Interviewer: The target is small ribosomal subunit protein uS19: MGRSTKKGPFIDNNLLEKVQKMNTSSEKKPIKTWARACTIVPEFIGHTFMVHNGKKFLPVYITERMVGHKLGEFSFTRVFKTHGGMTKESTALK

The starting minibinder is: GEEEEEEEEYRMIFEMFYQQINSIVHYLKAEGISASEENAREKFIELFGEDMDDFQMRILYDVLEEFFSQ

Structure prediction before any mutation:
Amino acid sequence: MGRSTKKGPFIDNNLLEKVQKMNTSSEKKPIKTWARACTIVPEFIGHTFMVHNGKKFLPVYITERMVGHKLGEFSFTRVFKTHGGMTKESTALK
Amino acid sequence: GEEEEEEEEYRMIFEMFYQQINSIVHYLKAEGISASEENAREKFIELFGEDMDDFQMRILYDVLEEFFSQ
Repeated sequence: MGRSTKKGPFIDNNLLEKVQKMNTSSEKKPIKTWARACTIVPEFIGHTFMVHNGKKFLPVYITERMVGHKLGEFSFTRVFKTHGGMTKESTALK
Repeated sequence: GEEEEEEEEYRMIFEMFYQQINSIVHYLKAEGISASEENAREKFIELFGEDMDDFQMRILYDVLEEFFSQ
């Protein structure tokens, strides 16, 4: 993993190049990536990414509404289990 | 109050699961696999089933019903 590479700021150029190539070849196979901090740009729309969440790759299909967000926002590490009012119940009520 | 909070939590999880089912359907299609309700459900459970309680499983069922009944 390229932890110290600062890929996190905005756009991962390697990922963008893969998307651009795939757009010209008309085949849109899923793209595996660890670049959770990569900003979603319009060129990504219609692509399916397999975004690593720390344990496994989750599919993320890019829609227009996602542009400007980061890929990792859609590759969840946990389903809303800890703050749905269940774990905070004992402290919030007391 | 609390009833509104629980309804909002349900809606948030529902939207999260709906978006994830949509992503799974597109993934299956991109892999040349039938994007049926059964295949999408199996994939979702494969990815998340170990971490889901009964409440979340019910939401998944609601999402599948909504997504595939359109």

Designer: All structures and binding outcomes here are computed predictions, not assay measurements.

Interviewer: What does I13L/Q20S/F48V do? Binder I13 rests on target F80, Q20 hydrogen-bonds to the target's P59 backbone, and F48 lies against target L58 and V79.

Designer: It is predicted to be neutral, so the starting design stays. L13 keeps the F80 contact, while V48 meets target F76 and S20 only grazes it. New contacts from the binder's first helix may offset those lost.

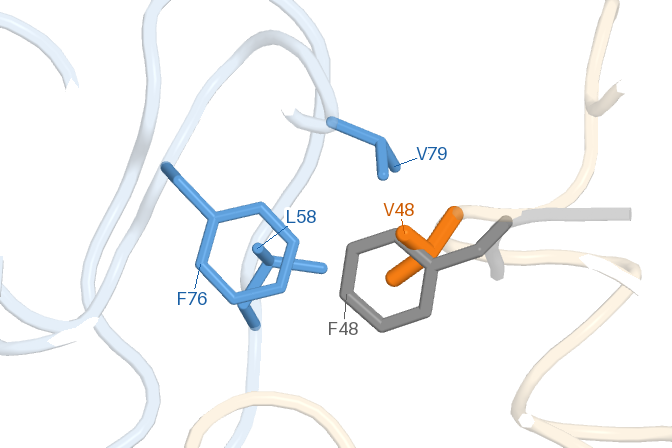
F48V near target L58, F76 and V79, with the old side chain gray, the new one orange and target residues blue. These views use one predicted model apiece and draw its polar contacts as dashes; the text follows the consensus of the predictions, so the two can differ.

Interviewer: And E4T/A30L? Binder E4, in a loop, has no steady partner, and A30, in the first helix, touches target P30.

Designer: The pair is expected to help and becomes the best design so far. T4 stays free, but L30 reaches target K28 and T48 as well as P30. The larger hydrophobic side chain plausibly covers more surface, though neither replacement is tested alone.

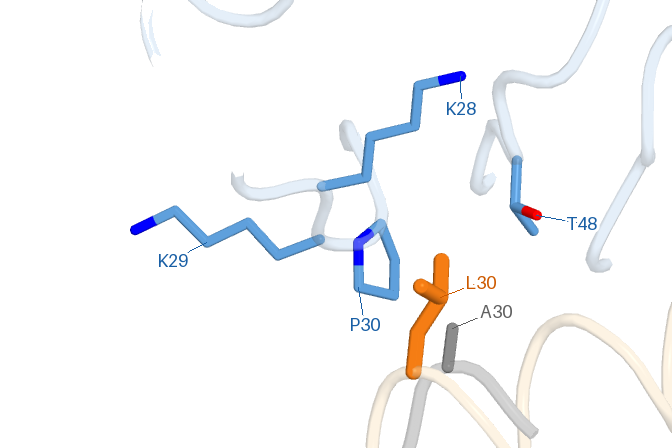
A30L beside target K28, K29, P30 and T48.

Interviewer: What about E8D/E15M, at two first-helix positions without steady target contacts?

Designer: It is predicted to be tolerated, without gain, and is not kept. D8 just brushes target L93 and M15 finds no partner, so both probably lie too far out to matter much.

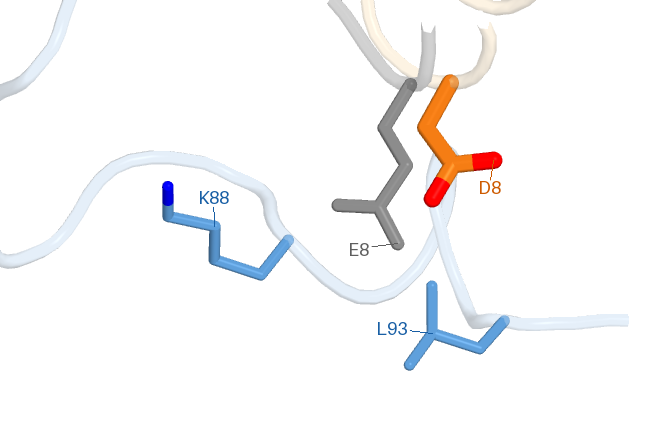
E8D with target K88 and L93.

Interviewer: Consider E9Q/E15P/Q20R. Binder E9 lies against target T82 and H83, E15 is free, and Q20 bonds to the target's P59 backbone.

Designer: This candidate is predicted to bind better, and all three replacements carry forward. Q9 keeps T82, P15 grazes target L93, and R20 hydrogen-bonds to the backbone of target F76. Binder I13 and M16 also gain contact with target V79. Arginine's reach may suit that loop, and proline may bend the helix, but their contributions cannot be separated.

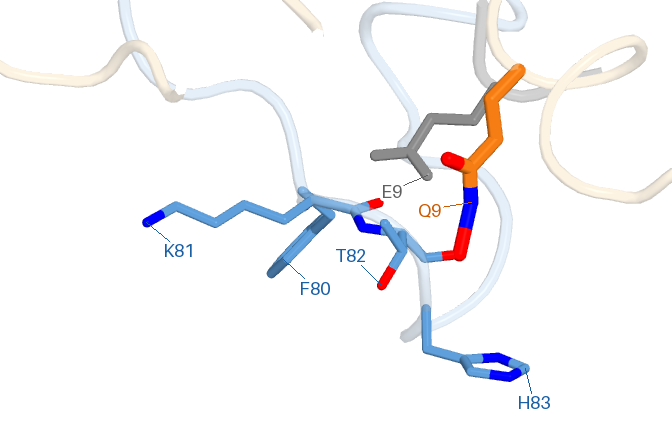
E9Q alongside target F80, K81, T82 and H83.

Interviewer: How does S23H/H26F/L30Q fare? Binder S23 sits on the target's P59 to Y61 strand and hydrogen-bonds to the Y61 backbone. H26 touches target Y61, and L30 covers target K28 to P30.

Designer: It is predicted to be severely damaging and is dropped. No reliable binding arrangement emerges, so new contacts cannot be read. Histidine may be too bulky where serine fits against the strand, and glutamine sacrifices leucine's hydrophobic surface.

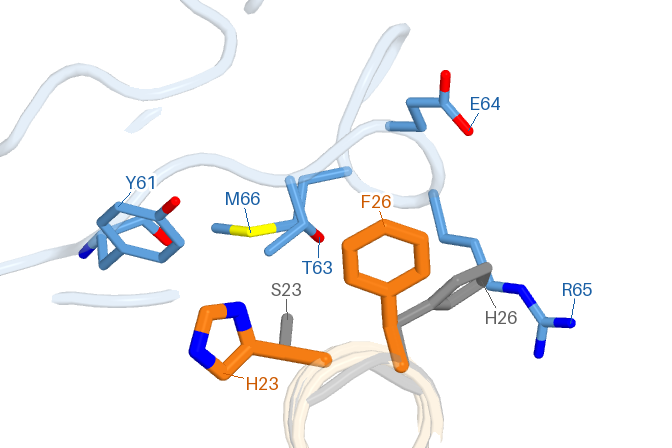
S23H/H26F, with the old binder overlaid on the new pose, near target Y61, T63, E64, R65 and M66.

Interviewer: And Y27V/D53E/Q56V? Binder Y27 nestles against target P30, M50 and P59, while D53 and Q56 only skim target K81 and V79, respectively.

Designer: By the model, this candidate is far less likely to bind, and it is discarded. Its placement on the target is uncertain. Valine probably cannot fill the space of the tyrosine ring, although the other replacements may share the blame.

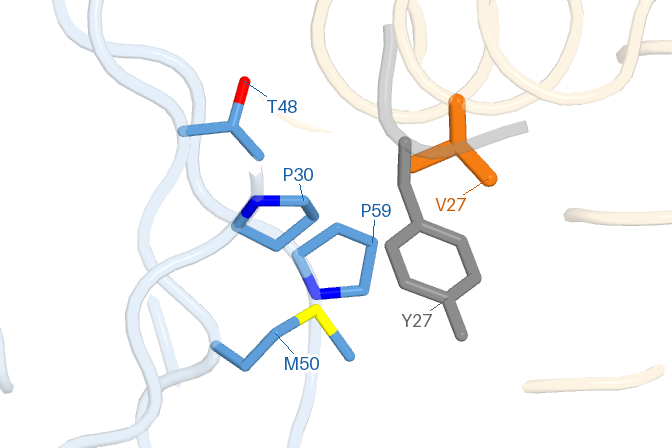
Y27V with target P30, T48, M50 and P59.

Interviewer: What happens with E8R/M16I/Q56D? Binder E8 is free, M16 contacts target F76, V79 and L93, and Q56, in the third helix, skims target V79.

Designer: The combination is predicted to be beneficial and becomes the best design so far. R8 grazes target T82, I16 keeps F76, and D56 forms a salt bridge with target K81. Either the charge pairing or the more compact hydrophobic side chain could account for the gain.

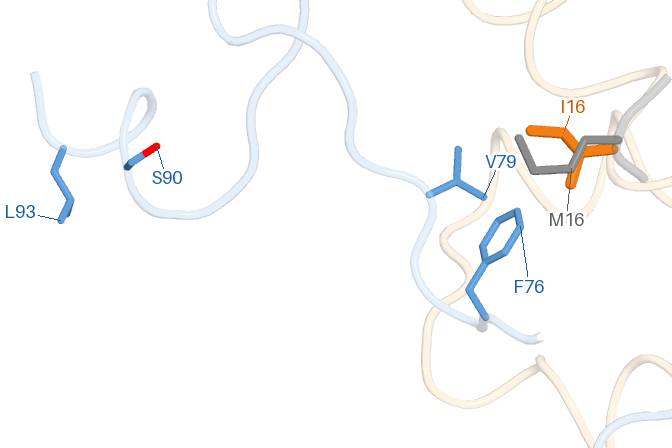
M16I among target F76, V79, S90 and L93.

Interviewer: Take Q19W/S23M/H26M. Binder Q19 touches target M66, S23 holds its bond to the target strand, and H26 leans on target Y61.

Designer: These are expected to hurt greatly and are not kept. The model cannot place the binder with confidence. As with histidine, methionine at position 23 removes the small hydroxyl group and may crowd the strand, though the bulky tryptophan could also interfere.

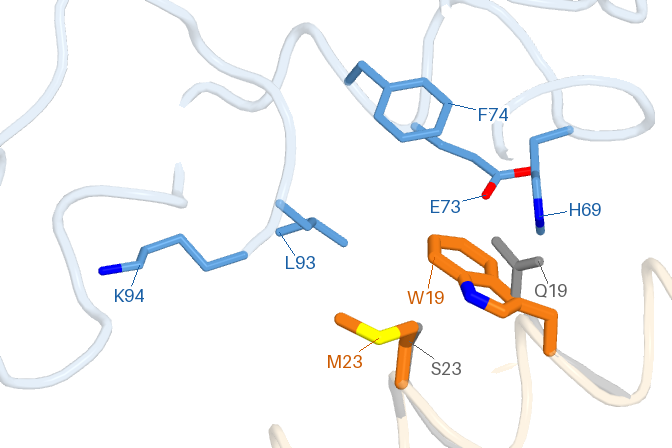
Q19W/S23M, with the old binder overlaid on the new pose, near target H69, E73, F74, L93 and K94.

Interviewer: What of I13F/H26M/F55Y? Binder I13 contacts target V79, H26 contacts target Y61, and F55 lightly touches target K81.

Designer: It is predicted to bind far worse and is set aside. F13 reaches V79 and K81, M26 still meets Y61, and Y55 meets target K88. However, binder D51 loses its hydrogen bond to target T77, and binder D53 its salt bridge to K81. The larger side chains may displace these polar links.

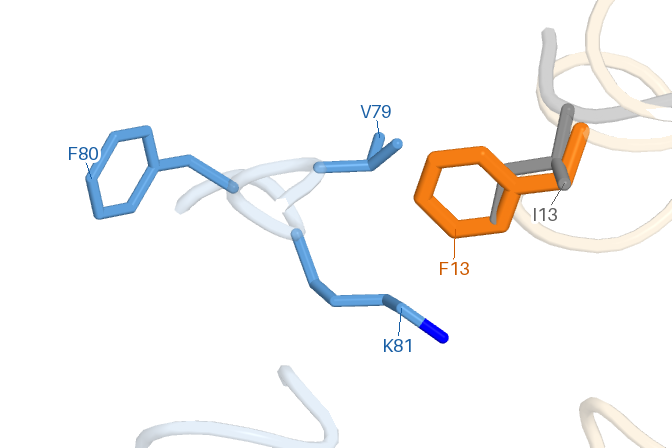
I13F beside target V79, F80 and K81.

Interviewer: And E5N/E31I/L47K? Binder E5 hydrogen-bonds to target T82, and E31 brushes target P30. L47, in the second helix, lies on target L58 and P59, with its backbone bonded to target K56.

Designer: The set is predicted to be strongly deleterious and is rejected. There is no dependable pose to inspect. One possibility is that lysine puts a charge on a hydrophobic patch, close to the already positive K56.

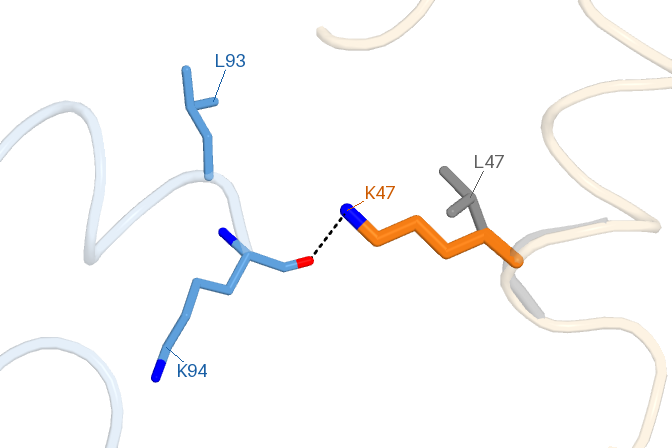
L47K, with the old binder overlaid on the new pose, near target L93 and K94.

Interviewer: How about Q9M/Q19Y? These binder glutamines touch target K81 and M66, respectively.

Designer: The candidate is predicted to bind about equally well, so the best design so far stands. M9 keeps K81, and Y19 keeps M66 while adding target L93 and a hydrogen bond to the target's Y61 backbone. Binder S23 loses contact with target V60, perhaps offsetting those additions.

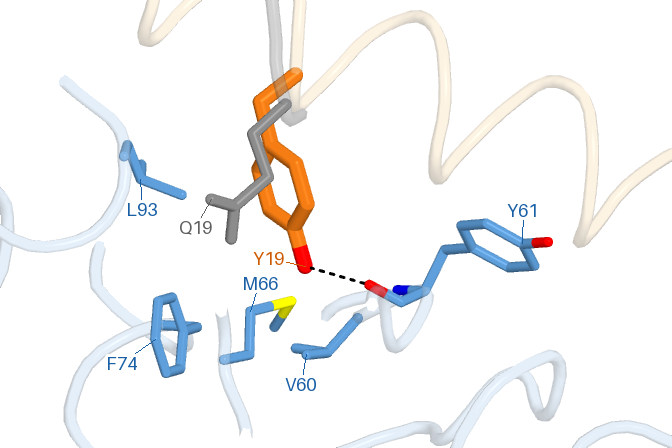
Q19Y among target V60, Y61, M66, F74 and L93.

Interviewer: R8E/D56Q restores two starting residues. Binder R8 grazes target T82, and D56 pairs with target K81. What follows?

Designer: The reversal is predicted to be neutral, and R8 and D56 stay. E8 has no steady partner, and Q56 merely skims target V79. The salt bridge thus looks dispensable, which points to M16I, still present here, as the likely source of the earlier gain.

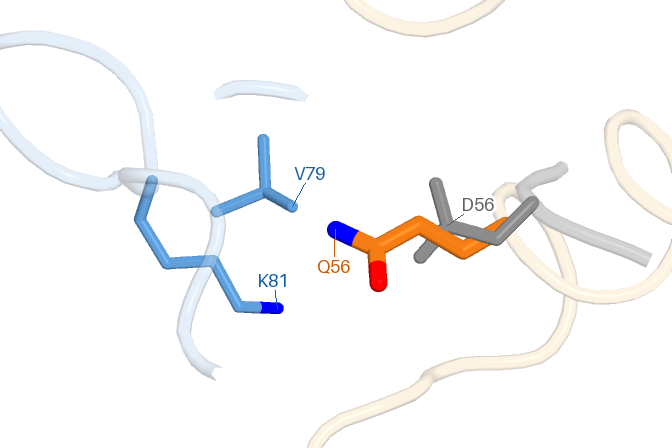
D56Q with target V79 and K81.

Interviewer: What does L30Y/L47F/F48M do? Binder L30 covers target K28 to P30, L47 engages target K56, L58 and P59, and F48 touches target L58 and T77.

Designer: It is expected to hurt badly and goes no further. Y30 loses K28, F47 loses the backbone bond to K56, and M48 moves to target F76. Binder Y27 also leaves target P30, and the bond from binder D51 to T77 disappears. Shape therefore seems to matter here as well as hydrophobicity.

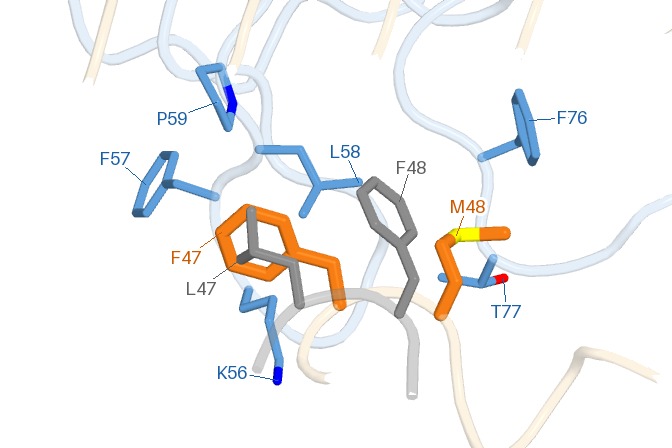
L47F/F48M against target K56, F57, L58, P59, F76 and T77.

Interviewer: And Q9E/F17Y? Binder Q9 rests on target K81, while F17 has no steady contact.

Designer: By the model, it is about as likely to bind, and it is not adopted. Y17 remains free, while E9 hydrogen-bonds to the backbones and side chains of target T82 and H83. Such bonds may only repay the cost of displacing water, but the contacts alone do not explain the result.

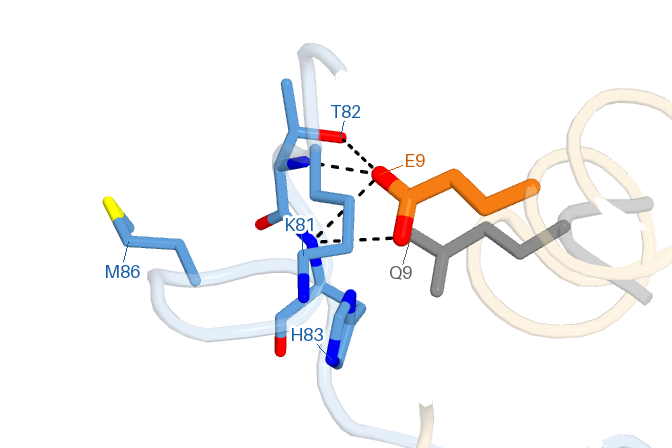
Q9E near target K81, T82, H83 and M86.

Interviewer: Consider E38R/F48Y/D56H. Binder E38 is free, F48 lies on target L58 and T77, and D56 pairs with target K81.

Designer: These are predicted to be tolerated but are not carried forward. R38 stays free, Y48 keeps both contacts, and H56 meets target F80. Tyrosine probably preserves the fit of the ring. Binder D53 also loses its bridge to K81, suggesting that neither salt bridge to that lysine is essential.

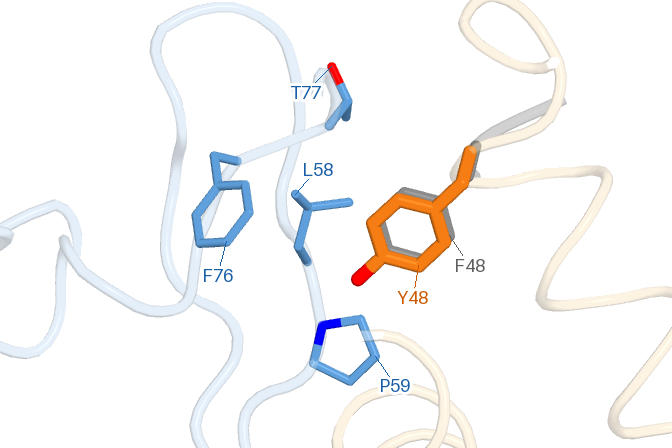
F48Y with target L58, P59, F76 and T77.

Interviewer: What about N22D/F48Y? Binder N22 just reaches target Y61, and F48 again starts on target L58 and T77.

Designer: The pair is predicted to be neutral, leaving the best design so far unchanged. D22 still only grazes Y61, and Y48 holds the same partners as phenylalanine. Either aromatic ring seems to serve.

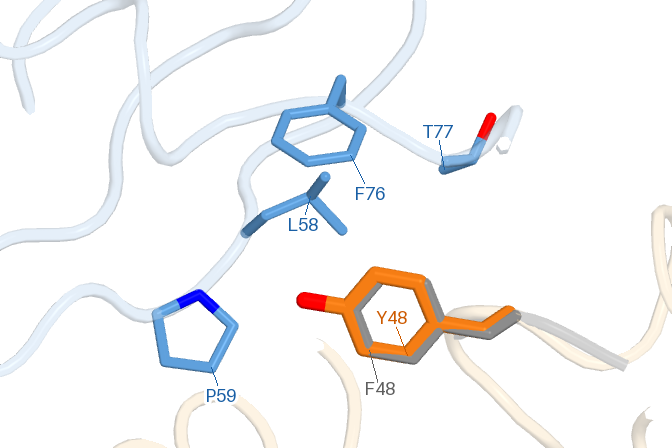
F48Y beside target L58, P59, F76 and T77.

Interviewer: And R20L/D56Y? Binder R20 hydrogen-bonds to the backbone of target F76 and T77, and D56 bridges to target K81.

Designer: This candidate is predicted to bind worse and is not kept. The binder shifts, with L20 against F76 and Y56 against target F80 and H83, bonding to the H83 backbone. Binder E50 and D51 lose their links to target K55 and T77. Leucine cannot supply arginine's hydrogen bonds, a plausible cause, though tyrosine may also drive the shift.

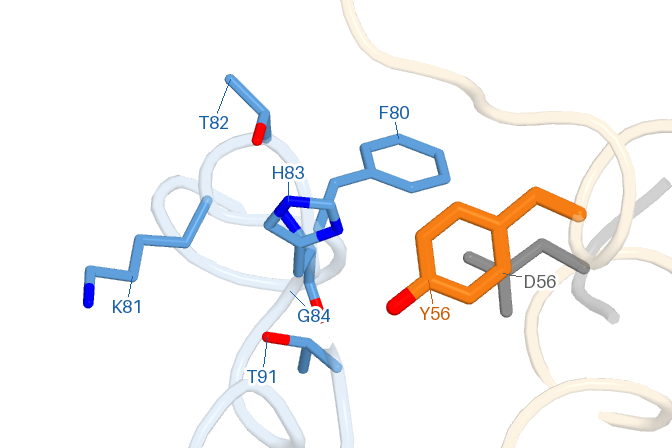
D56Y among target F80, K81, T82, H83, G84 and T91.

Interviewer: Which design comes out best overall?

Designer: The one carrying E4T/E8R/E9Q/E15P/M16I/Q20R/A30L/Q56D, which has a confidently modelled interface and is predicted to bind far better than the start: GEETEEERQYRMIFPIFYQRINSIVHYLKLEGISASEENAREKFIELFGEDMDDFDMRILYDVLEEFFSQ

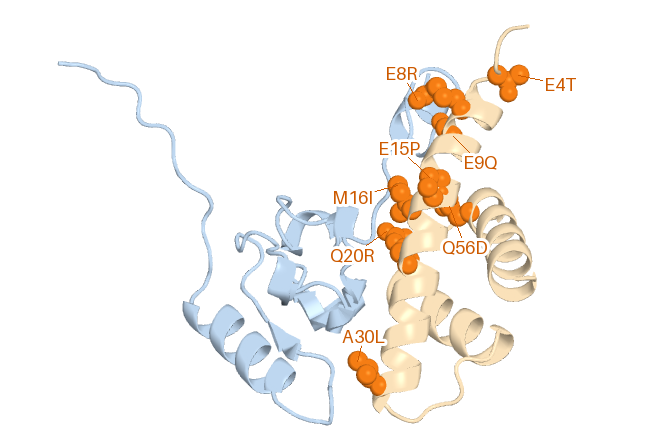
The final complex, with the target pale blue, the binder pale orange and side chains that differ from the start as orange spheres.

Interviewer: So what does this target want from a binder?

Designer: The predictions favor close packing on the target's L58 to Y61 strand and nearby loops. On the binder, that means a small hydrogen-bonding serine at 23, a tyrosine at 27, leucines at 30 and 47, and phenylalanine or tyrosine at 48. Along the target's F76 to V79 loop, they favor isoleucines at binder positions 13 and 16, with R20 bonding to the target backbone and D51 to target T77. Binder positions 8, 9 and 56 accept several side chains, and extra polar contacts there need not improve predicted binding.

Because the replacements come in groups, these preferences are inferences. With that caution, the predictions argue against bulk at 13 or 23, a small side chain at 27, positive charge at 47, loss of hydrogen bonding at 20, and reshaping 30, 47 and 48 together.